Researcher: The target is the ribosomal processing cysteine protease Prp from Spirochaetaceae: MIRIVLTFRDSGQLQTLTSRGHANRTTNLPSEACAAVSVLLRTAARLFSHTDGLSIVGKADKPGHLELDVKDVPTQHQEWFRGAVDMLMLGLRDLQEEYPDSIQIRTDVRKR

The starting nanobody is: EVQLVESGGGLVQAGGSLRLSCVASGITSSDFYMAWYRQPPGNERDWVATIQPFYTLYADSVKGRFTVSRDNAKNTLYLQMNSLEPEDTATYYCWDIRNKIWGQGTLVTVSS

Predicted complex (target, then binder):
């Protein structure tokens, strides 16, 4: 089971993304679900880290574990970032629908 | 220039249903990033639901009971509230995420 938790600021902006687990209960081999999630999340993390001016802290300290913390999104990048997150969310929801036994997505809004 | 006006609040008995509306004026785009919040008497404003182009998010306390929808032709956001409980008593606000504008609020009272 892959567990993905996204938290959003009350402005609707993505604040954190945490991914844990591996789809190891369906087969002895990495599943298509695990591979697809890994590519999607790694690609998103690389895009965000490559974008000048975004203040993002990331951690991938072991297999099947990813943490991202979005500290700041400058005003000129906010609409772009919102669109990138929309793409990410669409991809994650499509994967969960295709692999409902392997992917669990939770979304929260963090109070401040 | 953007203005939000909520309506549809009122007194309803527990177990009942109510549909709130949020009419947006001054909007030149049909794509909204909108949210519903509520403020129980004597408490902080709490997030209820968010609608964005590709996903809708719900607070755990309202999942399965509340549904957000949008009529783009009327620039109107809806909150369908079913199976209402006294704990749902609050002033309900719509929030325009991109323009950072609150509506005036509409009071919902759920009696036991």
């Amino acid at each position: 089971m892959i567990r993905i938790v996204l938290t959003f600021r009350d402005s609707g902006q993505l604040q954190t993304l945490t991914s844990r687990g591996h789809a190891n209960r369906t087969t002895n081999l990495p599943s298509e679900a695990c591979a697809a999630v890994s590519v999607l999340l790694r690609t998103a993390a690389r895009l965000f880290s490559h974008t000048d001016g975004l203040s993002i802290v990331g951690k991938a300290d072991k297999p099947g574990h990813l943490e991202l913390d979005v500290k700041d999104v400058p005003t000129q990048h906010q609409e772009w970032f919102r669109g990138a997150v929309d793409m990410l969310m669409l991809g994650l929801r499509d994967l969960q629908e295709e692999y409902p036994d392997s992917i669990q997505i939770r979304t929260d809004v963090r109070k401040r | 220039e953007v203005q939000l006006v909520e309506s549809g609040g009122g007194l309803v008995q527990a177990g009942g249903s109510l549909r709130l509306s949020c009419v947006a004026s001054g909007i030149t785009s049909s794509d909204f990033y909108m949210a519903w919040y509520r403020q129980p008497p004597g408490n902080e404003r709490d997030w209820v639901a968010t609608i964005q182009p590709f996903y809708t998010l719900y607070a755990d306390s309202v999942k399965g009971r509340f549904t957000v929808s949008r009529d783009n032709a009327k620039n109107t956001l809806y909150l369908q509230m079913n199976s209402l409980e006294p704990e749902d008593t609050a002033t309900y606000y719509c929030w325009d995420i991109r323009n950072k504008i609150w509506g005036q609020g509409t009071l919902v009272t759920v009696s036991s």

Modeller: Every structure and every effect on binding described here comes from computation, not experiment.

Researcher: Numbering each chain sequentially, the first round is Q52M+F54Y+R98D. Binder Q52 grazes target G12 and R82, F54 rests on target D86 and L90, and R98 forms a salt bridge with target E79. Do these swaps weaken or strengthen binding?

Modeller: They greatly strengthen predicted binding and become the baseline. M52 packs against target F8 and G12, Y54 keeps the old ring's partners, and D98 pairs with target R82. Better packing and the new charge pair may both contribute.

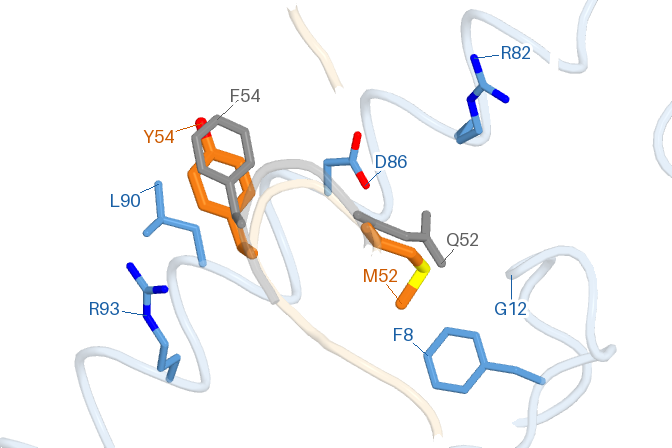
F54Y and Q52M near target F8, G12, D86 and L90, with old side chains gray, new ones orange and target residues blue. Here and below, any dashes link polar atoms that lie close in one sampled model; the text follows the consensus of the predictions, so the two can differ.

Researcher: In Y33P+Y55R, binder Y33 starts against target R82, hydrogen-bonded to D86, while binder Y55 covers target M89 and T107. Is binding up, down or flat?

Modeller: Far down in the prediction, with no reliable pose. Proline cannot make tyrosine's hydrogen bond, and arginine brings charge to a largely nonpolar patch. Either could hurt.

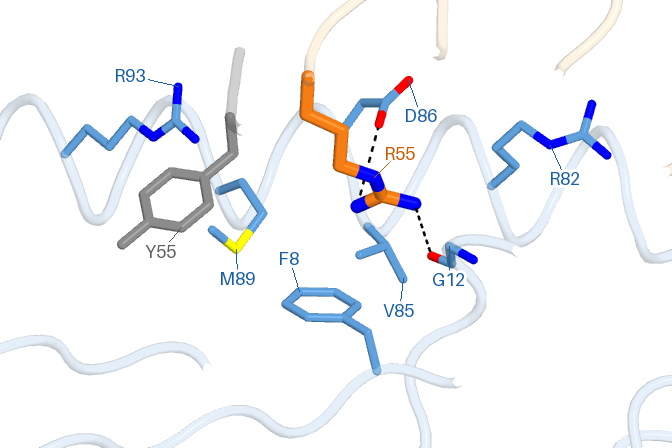
Y55R with target F8, D86, M89 and R93.

Researcher: Y33F+Y55L replaces the same tyrosines more conservatively. Does it lose affinity?

Modeller: Yes, predicted affinity falls sharply, again without a dependable pose. Phenylalanine lacks the hydroxyl that bonds to target D86, which may matter, but the leucine could share the blame.

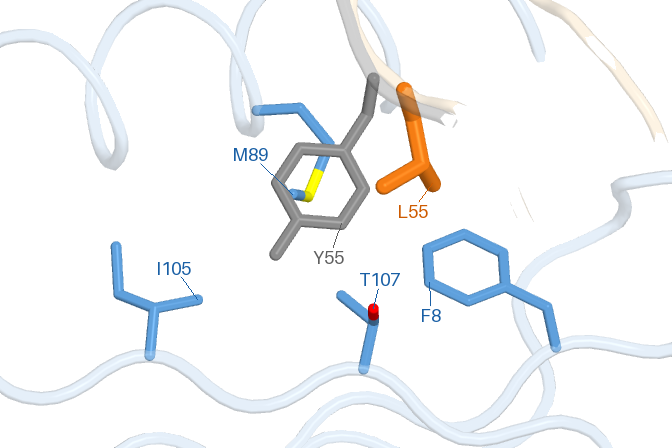
Y55L beside target F8, M89, I105 and T107.

Researcher: M52R+Y55L changes the methionine on target F8 and G12 and the tyrosine on target M89 and T107. How does it fare against the baseline?

Modeller: It is predicted to fare worse. R52 forms a salt bridge with target D86 and bonds to the backbone of G12 and R82, while binder L55 touches target F8 and T107. However, position 55 leaves target M89, and binder Y37 loses its bond to target D10. The added polar contacts apparently don't compensate.

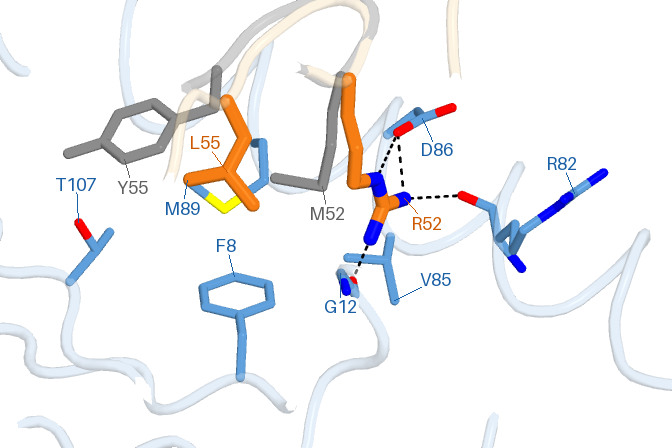
M52R+Y55L among target F8, G12, R82, D86 and T107.

Researcher: Y54R+L57M+D98S alters the ring on target D86 and L90, the leucine on target F8, T107 and V109, and the salt bridge to target R82. Does binding go down?

Modeller: Yes, modelled binding drops steeply, and the binder's placement is uncertain. Removing a ring and a charge pair while reshaping a hydrophobic contact may be too much at once.

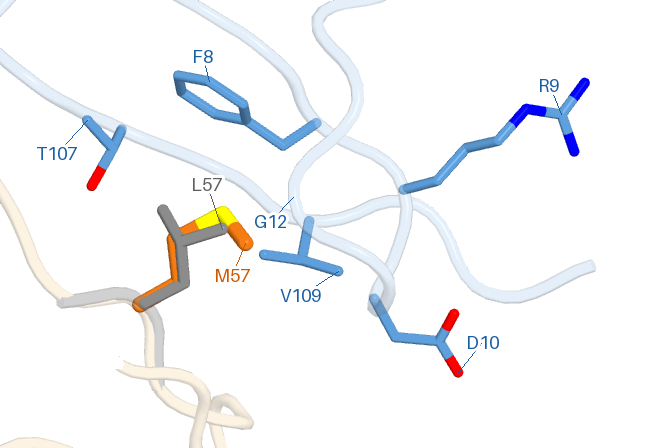
L57M overlaid on the baseline pose, near target F8, T107 and V109.

Researcher: Binder T50 hydrogen-bonds to the backbone of target D10, and binder I97 sits against S11 in that same target loop. Does T50Q+I97L bind better?

Modeller: No, it is expected to bind worse. Q50 only brushes target G12, L97 scarcely reaches target S11, and the bonds from binder positions 50 and 37 to target D10 disappear. Short threonine probably fits this loop better than glutamine.

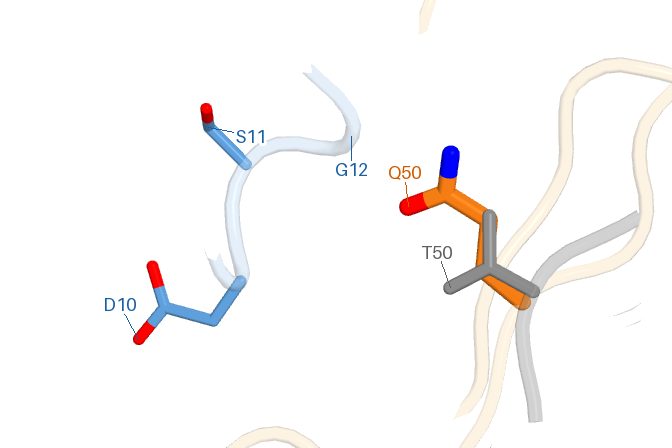
T50Q beside target D10, S11 and G12.

Researcher: Y54Q+Y55N puts amides in place of the CDR2 rings on target D86, L90, M89 and T107. Does that weaken or strengthen binding?

Modeller: It weakens predicted binding. Q54 lies against target M89 and L90, and N55 bonds to target R93, but binder positions 55 and 57 both leave target T107. Binder D98 also nears the like-charged target E79. Amides seem poor substitutes for nonpolar packing here.

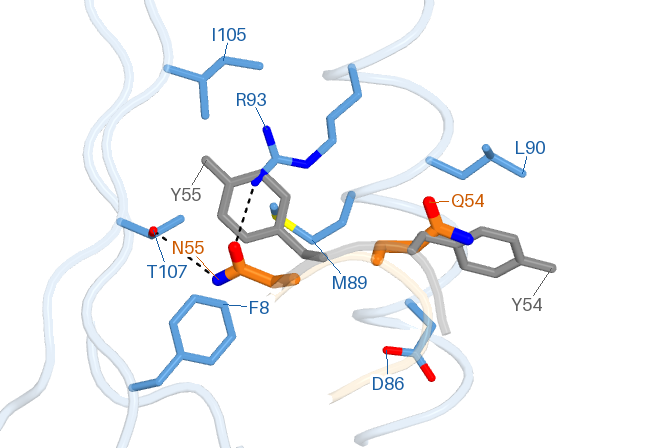
Y54Q+Y55N with target M89, L90, R93 and T107.

Researcher: Y33N+P53L+Y54R changes three residues that all contact target D86, with Y33 also on target R82 and Y54 on target L90. Up, down or flat?

Modeller: Far down, as computed, and no trustworthy pose emerges. Losing both rings and a loop-stiffening proline plausibly dismantles the surface facing the target helix.

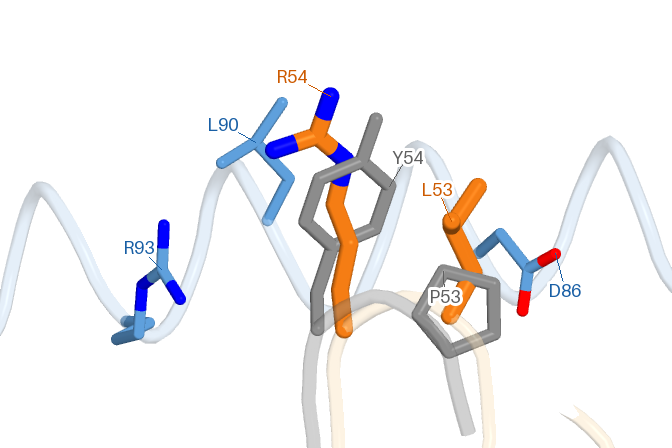
Y54R and P53L overlaid on the baseline pose, near target D86, L90 and R93.

Researcher: Y33W+Y54E+Y55W replaces the tyrosines lining target R82, D86, M89, L90 and T107. Is affinity lost?

Modeller: Yes, the predicted loss is large, with no settled pose. The tryptophans may be too bulky, and glutamate could be repelled by target D86.

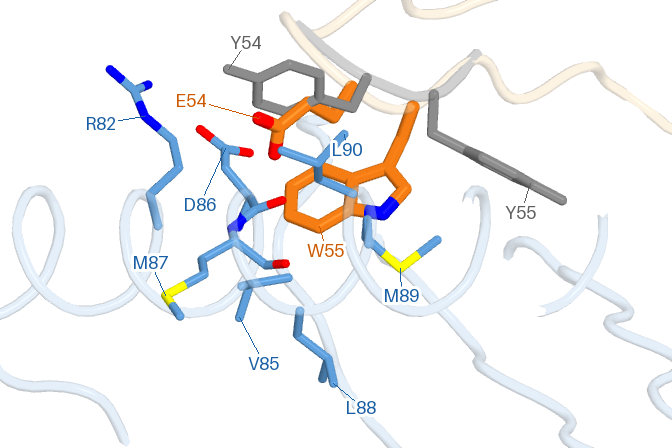
Y55W and Y54E overlaid on the baseline pose, near target D86, M89 and L90.

Researcher: Y54F+L57I+D98Y revisits the ring on target D86 and L90, the leucine on target F8, T107 and V109, and the aspartate paired with target R82. How does it compare?

Modeller: It fares worse in the prediction. F54 keeps the same partners, but I57 misses target T107, and Y98 leans on target R82 without a salt bridge. Those last two swaps look the likelier causes.

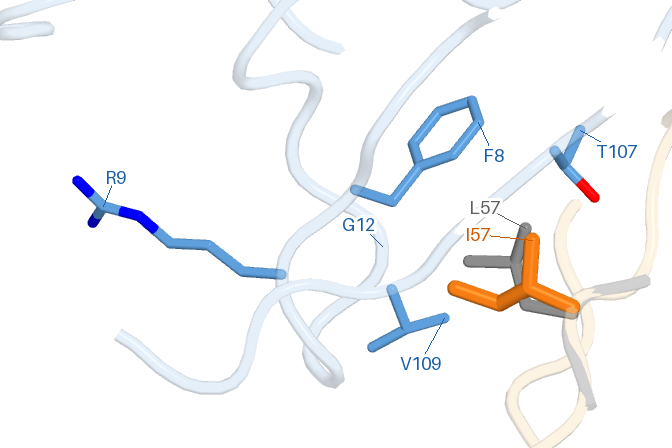
L57I beside target F8, T107 and V109.

Researcher: S29I+D31G changes two CDR1 residues with no lasting target contact. Does binding go down?

Modeller: No, predicted binding goes up, and this becomes the baseline. The G31 backbone bonds to target R82, and binder Y33 gains packing against target G12. I29 makes no steady contact. Glycine may let the loop settle closer, though neither swap is tested alone.

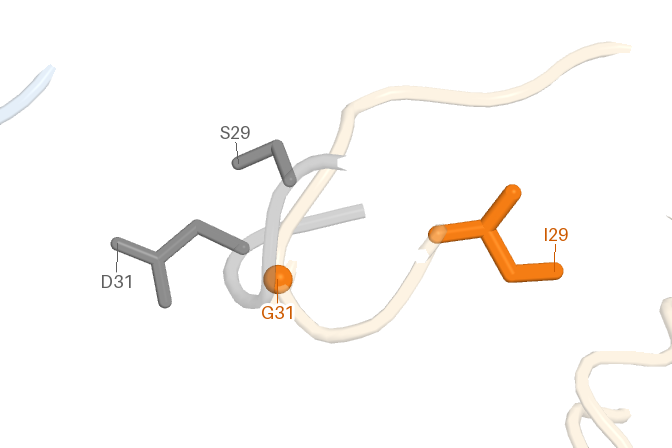
D31G and S29I, with no target residue near enough to draw.

Researcher: Binder Y54 still covers target D86 and L90, and binder L57 covers target F8, T107 and V109. Does Y54N+L57R bind better?

Modeller: No, it is predicted to bind far worse and cannot be placed reliably. Asparagine offers less packing surface, and arginine probably suits those largely nonpolar strand residues poorly.

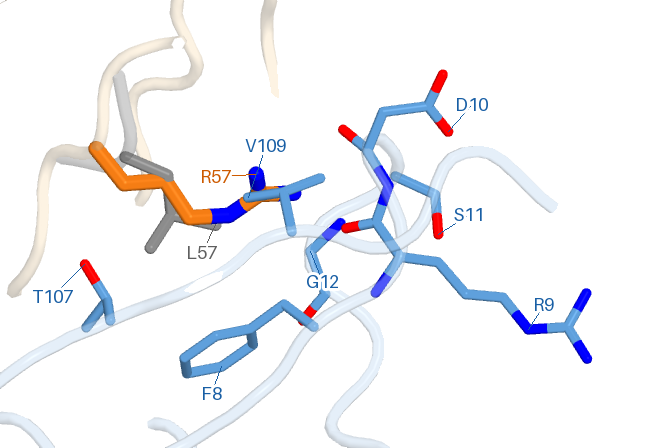
L57R overlaid on the baseline pose, near target F8, T107 and V109.

Researcher: G31L+F32L+L57S changes the glycine bonded to target R82, a phenylalanine grazing that arginine, and the same leucine on the strands. Weaker or stronger?

Modeller: Much weaker, as modelled, and the pose shifts. L31 keeps the backbone bond, L32 still grazes target R82, and S57 bonds to the backbone of target T107. Despite new contacts with target R93 and I105, binder Y37, W47 and T50 all lose contacts with target D10. Binder L57 may help hold the binder in register.

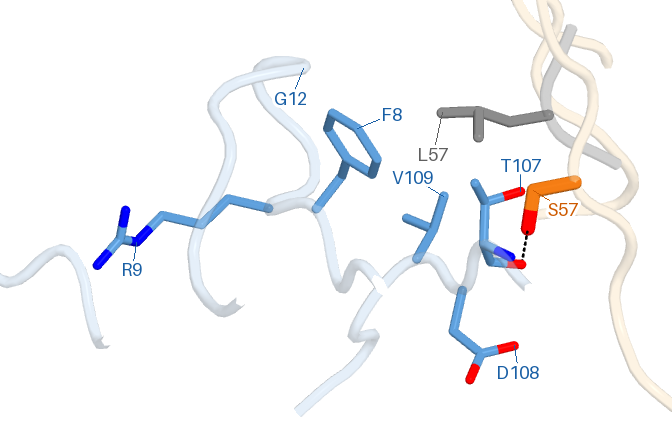
L57S with target F8, T107, D108 and V109.

Researcher: In F32D+Y55V+D98N, the old phenylalanine skims target R82, the tyrosine covers target M89 and T107, and the aspartate pairs with target R82. Up, down or flat?

Modeller: Up in the prediction, making this the baseline. V55 packs against target F8, M89 and T107, N98 packs against and hydrogen-bonds to target R82, and D32 has no stable contact. Binder Y33 gains a bond to the target R82 backbone, and binder Y54 reaches target M89 and R93. Compact valine may allow closer seating, although binder G31 and Y37 lose their hydrogen bonds and L57 leaves target T107. No swap can be credited alone.

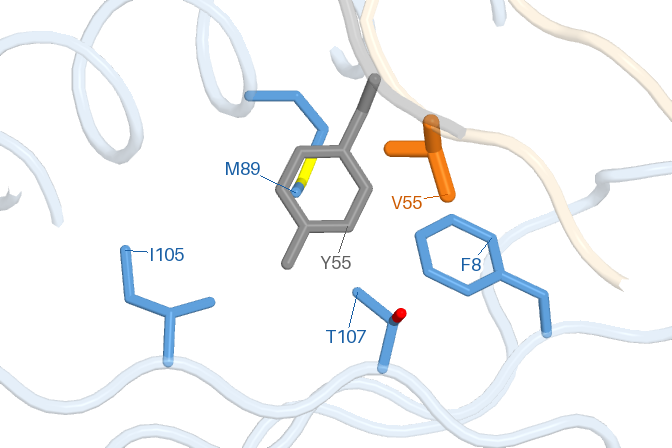
Y55V among target F8, M89, I105 and T107.

Researcher: Binder Y33 now packs against target G12, R82 and D86, bonding to the last two, and binder I97 touches target S11. Does Y33R+I97L lose affinity?

Modeller: Yes, computed affinity falls heavily. L97 still touches target S11, but R33 puts positive charge beside target R82 and lacks the tyrosine's hydrogen bonds. Binder N98 loses its bond to that arginine, and V55 leaves target T107. Repulsion and the missing tyrosine are the likely causes.

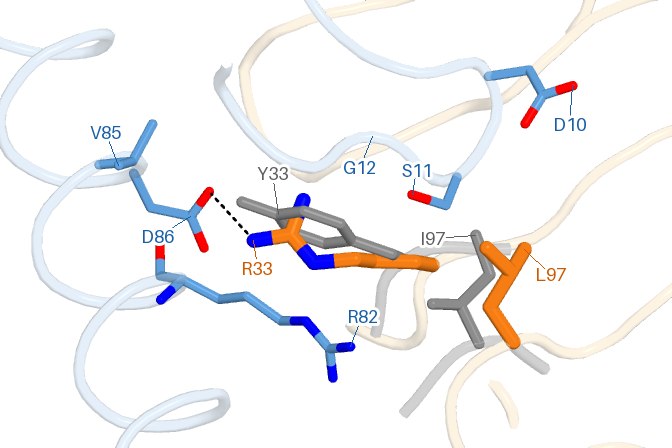
Y33R+I97L near target S11, G12, R82 and D86.

Researcher: Y33I+T50I+V55L replaces that same tyrosine, the threonine bonded to target D10, and the valine on target F8, M89 and T107. How does it fare?

Modeller: Far worse in the prediction, with no convincing pose. Isoleucine side chains cannot hydrogen-bond, so the binder probably loses anchors on both the target's helix and its loop.

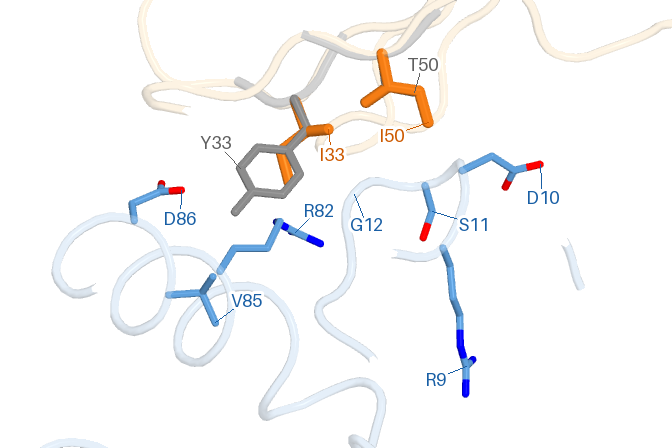
Y33I and T50I overlaid on the baseline pose, near target D10, G12, R82 and D86.

Researcher: Which design is best overall?

Modeller: The one carrying S29I+D31G+F32D+Q52M+F54Y+Y55V+R98N, which has a confidently modelled interface and is predicted to bind far better than the start: EVQLVESGGGLVQAGGSLRLSCVASGITISGDYMAWYRQPPGNERDWVATIMPYVTLYADSVKGRFTVSRDNAKNTLYLQMNSLEPEDTATYYCWDINNKIWGQGTLVTVSS

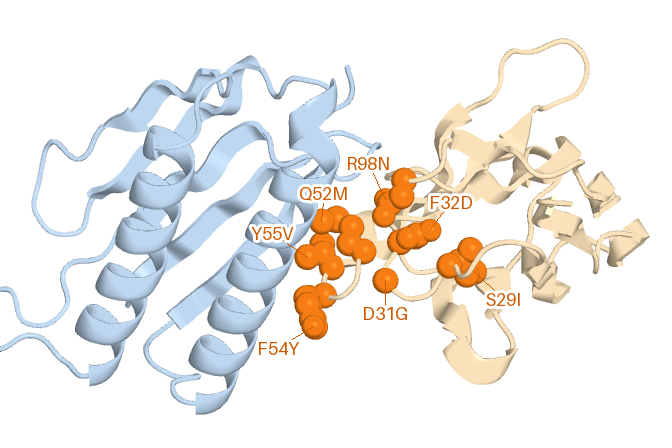
The final complex, with the target pale blue, the binder pale orange and side chains that differ from the start as orange spheres.

Researcher: What does this target want from a binder?

Modeller: Along the target helix, the predictions favor tyrosine at binder position 33, bonding to target R82 and D86, with binder P53 and an aromatic ring at 54 alongside. Position 98 suits a small polar partner for target R82, such as asparagine or aspartate. Around target F8, they favor moderately sized hydrophobic side chains: binder M52, V55 and L57. Binder W47, T50 and I97 hold the target loop at D10 and S11 through packing and bonds to its backbone.

They disfavor replacing binder Y33, putting arginine at 52, 54, 55 or 57, and trading nonpolar packing for extra polar contacts. Because the swaps always come in groups, these preferences for individual positions remain inferences.